# Nanobody variants against a bacterial NIPSNAP domain-containing protein

The target was a bacterial NIPSNAP domain-containing protein: MISVHIRYEIDPEQTADFEEYGRRWIALINRFGGTHHGYFLPSEGDSDVAYAVFSFPSLAEYEQYRIDSTTDPECQEAFELARRTGCIKRYERRFLRPVL

The starting nanobody, numbered sequentially along its chain, was: QWQLVESGGGLVQAGGSLRLSCTASGFTVSTNDMGWYRQTAGNEREWVAFIFSGGNIRYADSVKGRFTISRDNAKNTVYLQMNSLKPEDTAVYYCATLEDFDPGAFLYWGQGTPVTVSS

Predicted complex (target, then binder):
Amino acid sequence: MISVHIRYEIDPEQTADFEEYGRRWIALINRFGGTHHGYFLPSEGDSDVAYAVFSFPSLAEYEQYRIDSTTDPECQEAFELARRTGCIKRYERRFLRPVL
Amino acid sequence: QWQLVESGGGLVQAGGSLRLSCTASGFTVSTNDMGWYRQTAGNEREWVAFIFSGGNIRYADSVKGRFTISRDNAKNTVYLQMNSLKPEDTAVYYCATLEDFDPGAFLYWGQGTPVTVSS
């Protein structure tokens, strides 16, 4: 199993659009055979940092999901939402092995 | 400014070979997931081959054993060697990169290079 942790720098003026982006990706990751553990938006303190965590059974399955998503209409619509609104300024992605 | 420039397309007989090239500028092929897609008339684009930034390679089932993706990091170039070509491989071939916005990806496309395989 591999965990994928994303730290987003978001536009605090576009938080509603980022929230919609997150809702779409929760459903999409689950549809592609991943498990989404949630999006975490600013509540107290900083207004421009958010996190997402999801997992796949393997890196190979994550890589296949990335390919498959490029031609999926719902994935493309979610990407266009982020591009159109500018809600995401940058992100960092980490691949982590869980210790349980 | 990011650019992807494809070359190497053309007309070829069934059973023949072509090598497509894709030169990137504005970003580095070694640190990006790079791939080839194709689109036939009246159909959606379909992925063909990918080389991931970590070096892993994947092929669509329809091209396995016939096509080989590779990269030359010094030339910032990705290649698609297409062997044993069939008429159904006729398409416009696009070089693409997966760009920012995890968990999803933005596809940045080249202009495309047409490939025609005659029977």

Nothing was tested at the bench, so all structures and effects on binding are predictions.

## The CDR3 tip and the CDR2 flank

The first round made D102P in the binder's CDR3. The aspartate lay against target I6, Y91 and R93, formed salt bridges with R66 and R93, and made backbone hydrogen bonds to Y8 and Y21. The binder bearing D102P was predicted to far outperform the start and became the current lead. Proline gave up the salt bridges but kept the backbone bonds and the I6 and Y91 contacts, while binder F101 and P103 settled against target Y21. The ring probably fixed the loop in a shape suited to this aromatic pocket.

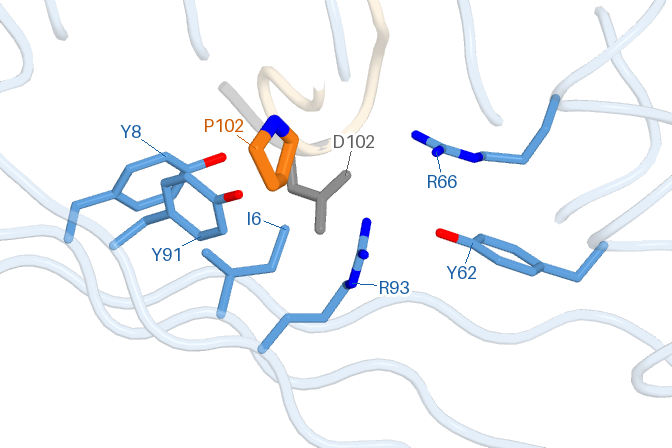
D102P, with the old side chain gray, the new one orange, and target residues including I6, Y8, R66, Y91 and R93 blue. The close-ups each come from a single predicted structure, whose polar contacts are dashed; the text follows the consensus of the predictions, so the two can differ.

F52H replaced a CDR2 phenylalanine resting on target E63 and I67. It was expected to weaken the complex. Histidine retained only E63, and binder N56 and L98 lost hold of target E63 and R66 respectively. A smaller, more polar ring presumably covered the isoleucine poorly.

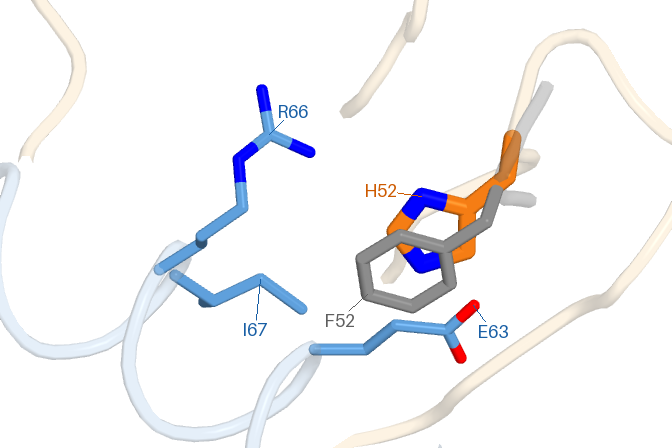
F52H beside target E63, R66 and I67.

P103L changed the binder proline that nestled among target Y21, W25 and F54, its backbone bonded to Y65. The computed outcome was a greatly destabilized complex. Leucine reached target I6 and Y39 but lost Y21 and Y65, and binder P102 lost its bond to target Y8. The longer side chain seems to have displaced the loop's backbone.

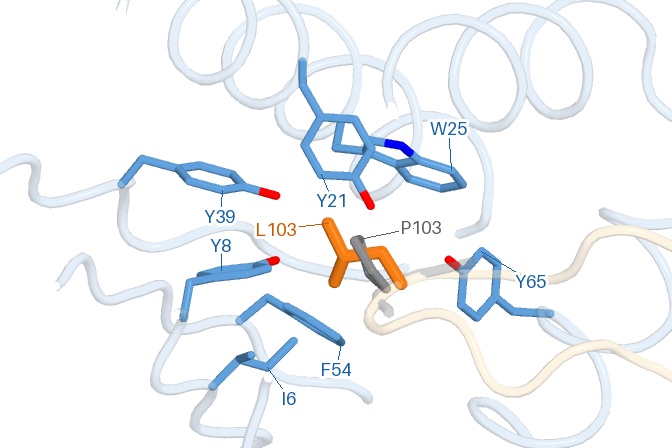
P103L among target I6, Y21, W25, Y39, F54 and Y65.

G104Q added a side chain where the binder had only grazed target W25, Y65 and R66. Predicted affinity decreased relative to the current lead. Glutamine made contact with target W25 and C75, so the contacts did not explain the drop; the turn may have needed glycine's flexibility.

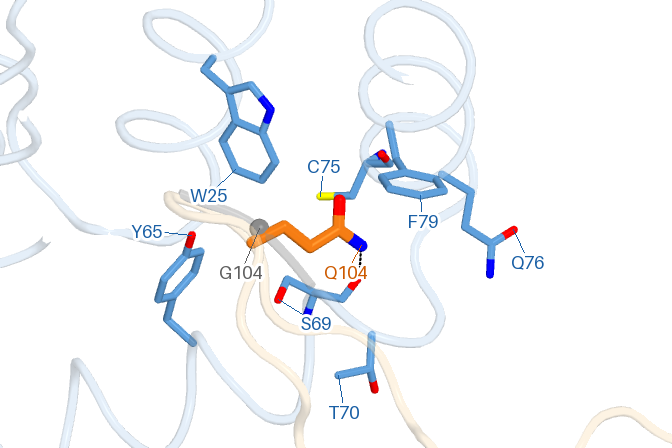
G104Q near target W25, Y65, C75 and F79.

P102V exchanged the binder proline that touched target I6 and Y91 and bonded to Y8 and Y21. This was a large predicted loss for binding. Valine merely brushed target I88 and Y91, and the backbone bonds vanished, suggesting that hydrophobicity could not substitute for proline's geometry.

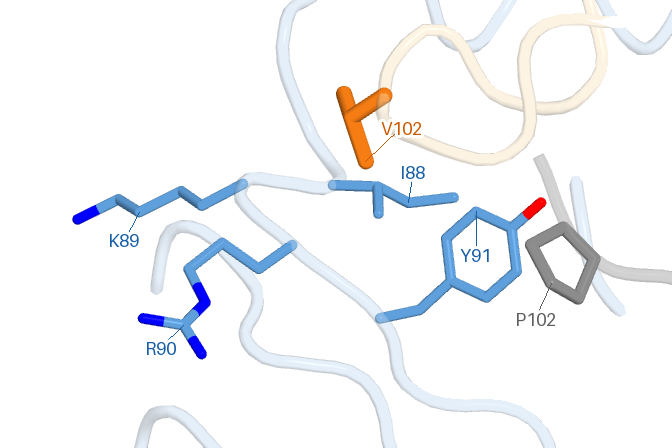
P102V near target I88 and Y91, with the old binder superposed on the new pose.

## The target's helices and the adjoining pocket

G54S/L98H altered a CDR2 glycine with no lasting contact and a CDR3 leucine lying against target R66. This binder outperformed the current lead in the prediction, and both replacements were carried forward. S54 hydrogen-bonded to target E63 and H98 touched target R66 and T70, although some contacts lapsed, including the bond from binder Y37 to target T70. This round alone could not apportion the credit.

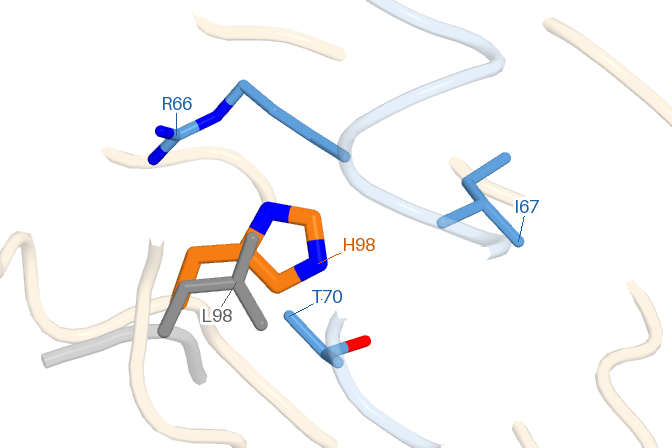
L98H beside target R66, I67 and T70.

F106S removed a binder ring that leaned on target F79. It was expected to strengthen the complex and joined the current lead. Serine still touched F79 and added a hydrogen bond to target Q76, while binder E99 gained contact with target F79 and a salt bridge to R83. The smaller residue probably gave that glutamate room to reach the helix.

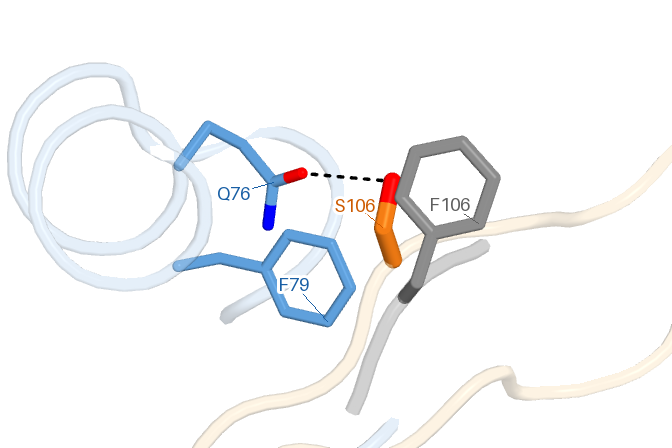
F106S with target Q76 and F79.

D33W/P102D replaced the CDR1 aspartate paired with target R66, together with the proline seated against target I6, Y91 and R93. The modelled complex was severely destabilized. The binder could not be placed reliably, so no new contacts could be read. Losing the charge pair, the rigid ring or both may have been responsible.

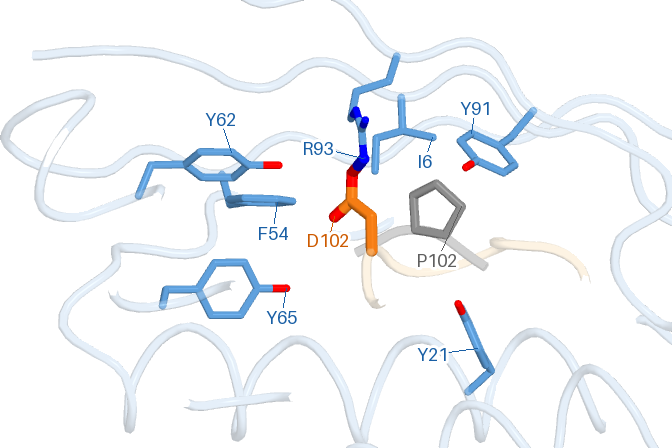
P102D with target I6, Y21, F54, Y91 and R93.

F101P changed a binder residue whose ring lay among target F79, A82, R83 and I88 and whose backbone bonded to Y21. Computed affinity fell below that of the current lead. Proline kept Y21, F79 and I88 but lost A82 and R83. New hydrogen bonds from neighboring loop residues apparently did not repay the lost aromatic surface.

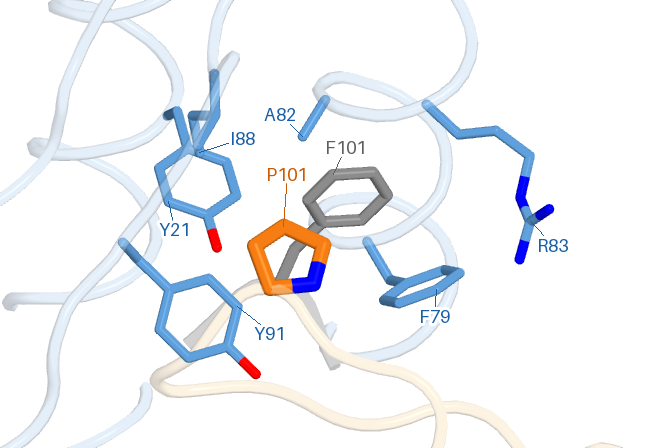
F101P among target Y21, F79, A82, R83 and I88.

H98L restored leucine where the binder's histidine touched target R66. It was predicted to be binding-neutral, and the current lead kept histidine. Leucine made the same contact, which suggested that G54S had supplied the earlier gain from G54S/L98H.

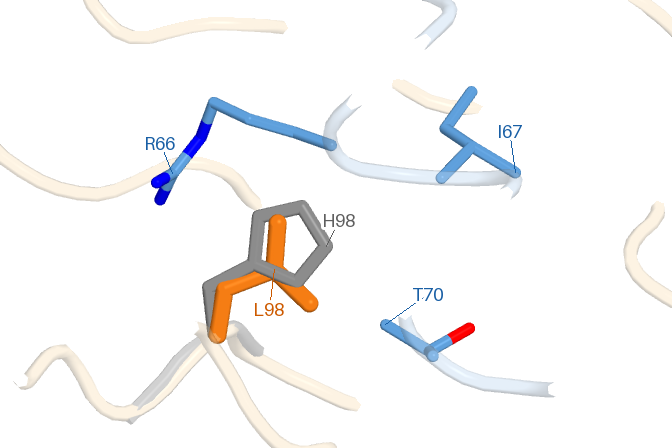
H98L beside target R66, I67 and T70.

P102K/S106T replaced the proline against target I6, Y91 and R93 and the serine at target Q76 and F79. The binder bearing both was predicted to fall far short of the current lead. It shifted on the target, leaving K102 without a stable partner and T106 against target R83. A flexible, charged lysine probably suited the pocket poorly, though neither replacement was tried alone.

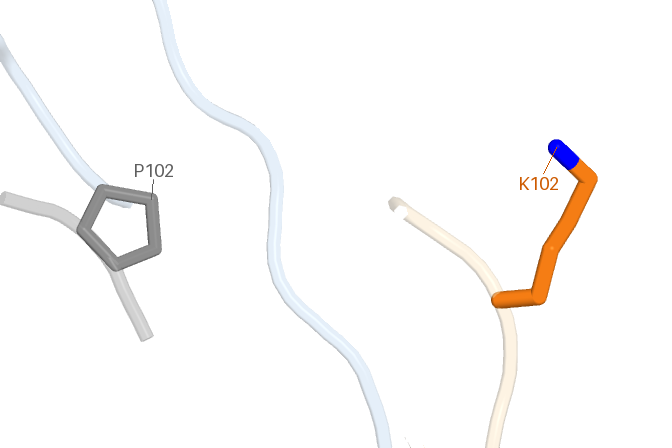
P102K, with the old binder overlaid on the new pose and no target residue near enough to draw.

## Around target E63, R66 and I67

N56S/A105P changed a CDR2 asparagine that touched and hydrogen-bonded to target E63, and a CDR3 alanine whose backbone bonded to target Q76. The pair was expected to weaken the complex. Both hydrogen bonds survived and P105 gained contact with target R66 and T70, but S56 no longer lay against E63, and binder D100 left target Y91. Either replacement could have been the cause.

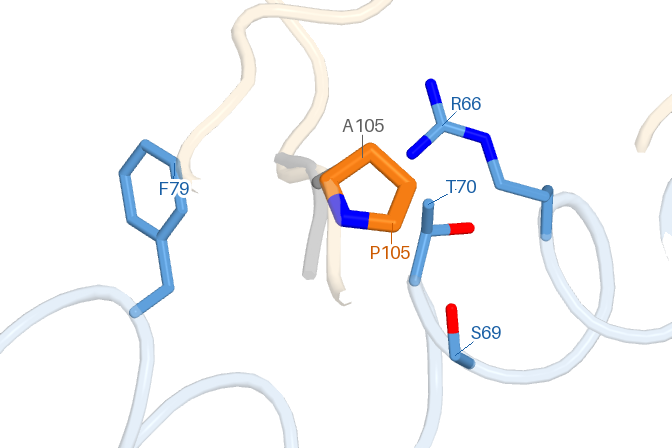
A105P near target R66, S69, T70 and F79.

The next round made N56S alone, again replacing the asparagine at target E63. It left the modelled complex about as stable as before and was not adopted. Serine's hydrogen bond to E63 evidently sufficed. That pointed to A105P in the preceding round, perhaps because proline strained that part of CDR3.

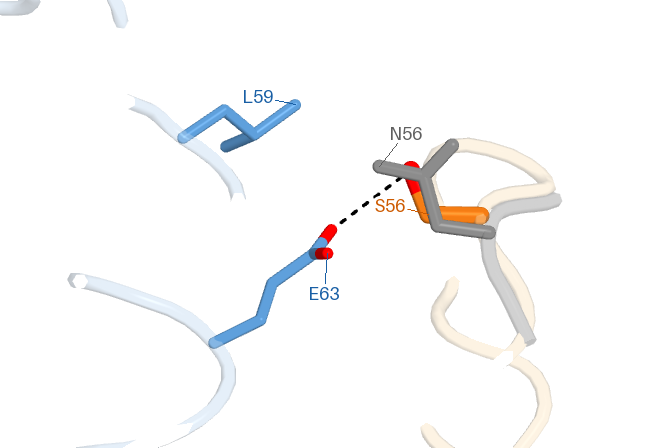
N56S with target L59 and E63.

F52Y added a hydroxyl to the binder ring covering target E63 and I67. Predicted affinity dropped sharply relative to the current lead. Tyrosine stayed on E63 and bonded to its backbone, but both it and binder F50 lost target I67. Satisfying the hydroxyl may have drawn the ring off this hydrophobic patch.

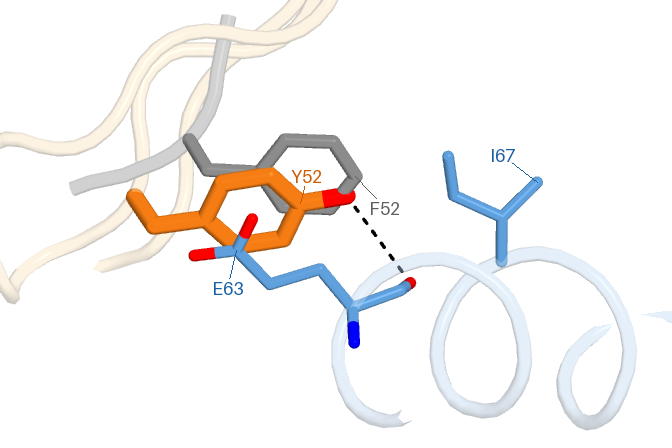
F52Y beside target E63 and I67.

H98K replaced the binder histidine resting on target R66, and it was a predicted loss for binding. Lysine still touched R66 but brought a positive charge close to it. Binder D33 lost its salt bridge to that arginine, and binder S54 its bond to target E63. Repulsion was the likely reason, since uncharged leucine had been tolerated.

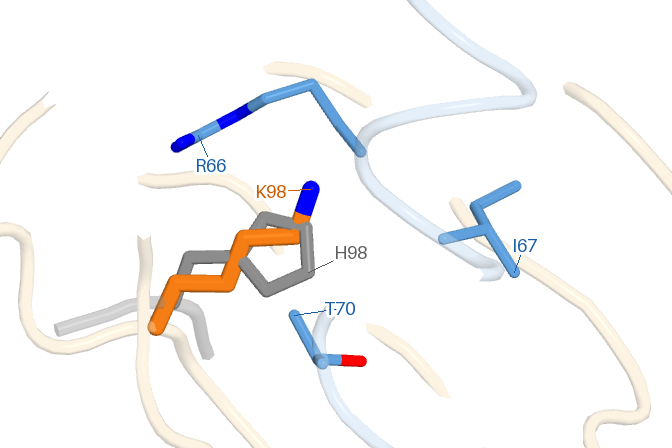
H98K near target R66, I67 and T70.

## The aromatic pocket and its surroundings

P102W put tryptophan in place of the binder proline that contacted target I6, Y91 and R93 and bonded to Y8 and Y21. This binder greatly underperformed the current lead in the prediction. Tryptophan found no persistent contact, the binder moved, and its S54 and E99 lost their partners on the target's helices. The indole was probably too large for the site.

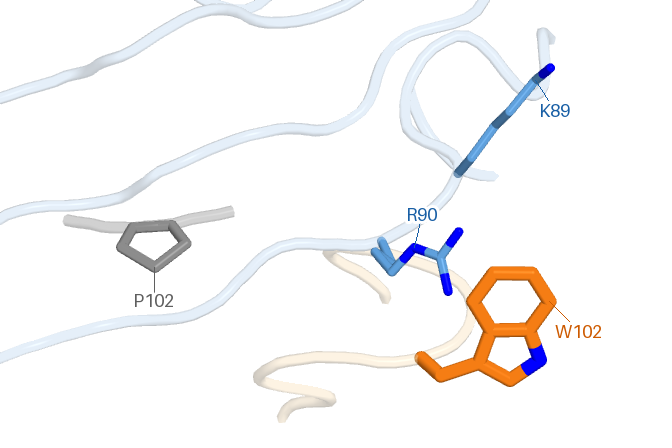
P102W near target K89 and R90, with the old binder superposed on the new pose.

P103S/L107R changed the proline enclosed by target Y21, W25, I29 and F54 and the leucine on target T70. The pair was expected to weaken the complex greatly. S103 held no consistent contact, whereas R107 touched target T70 and Q76 and bonded to the T70 backbone. Vacating the hydrophobic pocket was a plausible cause, but the two effects were not separated.

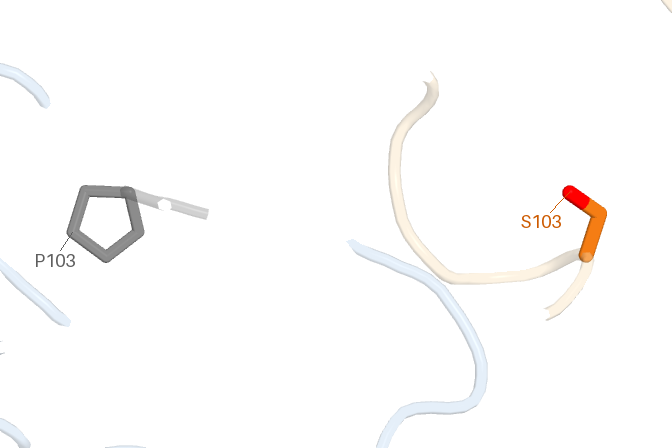
P103S, with the old binder overlaid on the new pose and no target residue within drawing range.

F52K placed lysine where the binder's phenylalanine spanned target E63 and I67. The computed outcome was strong destabilization. No dependable binding arrangement emerged, so there were no contacts to interpret. As with histidine and tyrosine, poorer nonpolar cover for I67 was a reasonable guess.

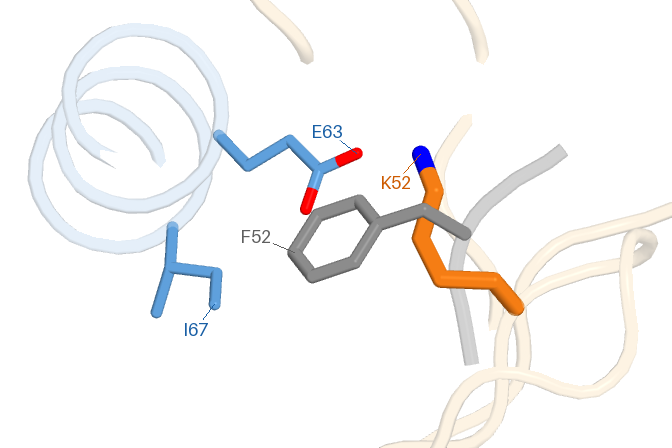
F52K with target E63 and I67.

H98W/P103Y enlarged both the histidine on target R66 and the proline among target Y21, W25, I29 and F54. Predicted affinity fell far below that of the current lead. The binder repositioned, with W98 across target R66, I67 and T70, and Y103 outside the pocket against target A82, R83 and G86. Tyrosine probably did not fit, although tryptophan may have contributed.

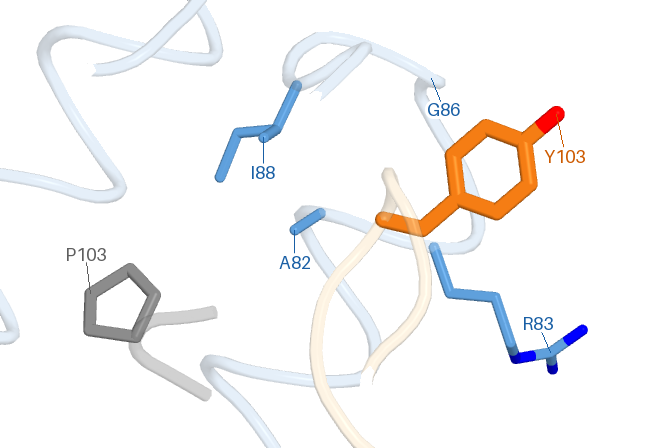
P103Y near target A82, R83, G86 and I88, with the old binder superposed on the new pose.

## The interface as a whole

The best design carried G54S/L98H/D102P/F106S and was predicted to bind far better than the start, with a confidently modelled interface: QWQLVESGGGLVQAGGSLRLSCTASGFTVSTNDMGWYRQTAGNEREWVAFIFSSGNIRYADSVKGRFTISRDNAKNTVYLQMNSLKPEDTAVYYCATHEDFPPGASLYWGQGTPVTVSS

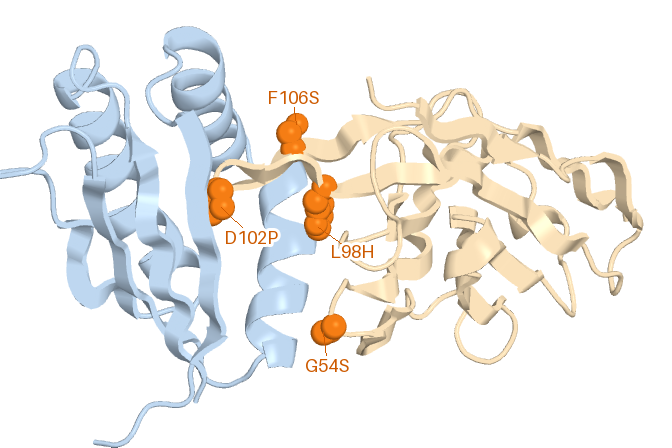
The whole final complex, with the target pale blue, the binder pale orange, and side chains that differ from the start as orange spheres.

The predictions favored a compact, nonpolar CDR3 tip. Binder P102 and P103 filled the pocket lined by target I6, Y21, W25, F54 and Y91 while offering their backbone to target Y8, Y21 and Y65, and every variant that removed either proline fared far worse. Beside them, the binder did best with an aromatic ring at 101, glycine at 104 and probably no proline at 105. A small polar residue was preferred at 106, apparently letting binder E99 pair with target R83.

Along the helix bearing target E63, R66 and I67, the predictions favored phenylalanine at binder position 52 to cover I67, and hydrogen-bond donors at 54 and 56 for E63. Target R66 was well matched by binder D33 and by either histidine or leucine at 98. The changes to avoid were polar groups at 52, a positive charge at 98, and added bulk or flexibility at 102 and 103.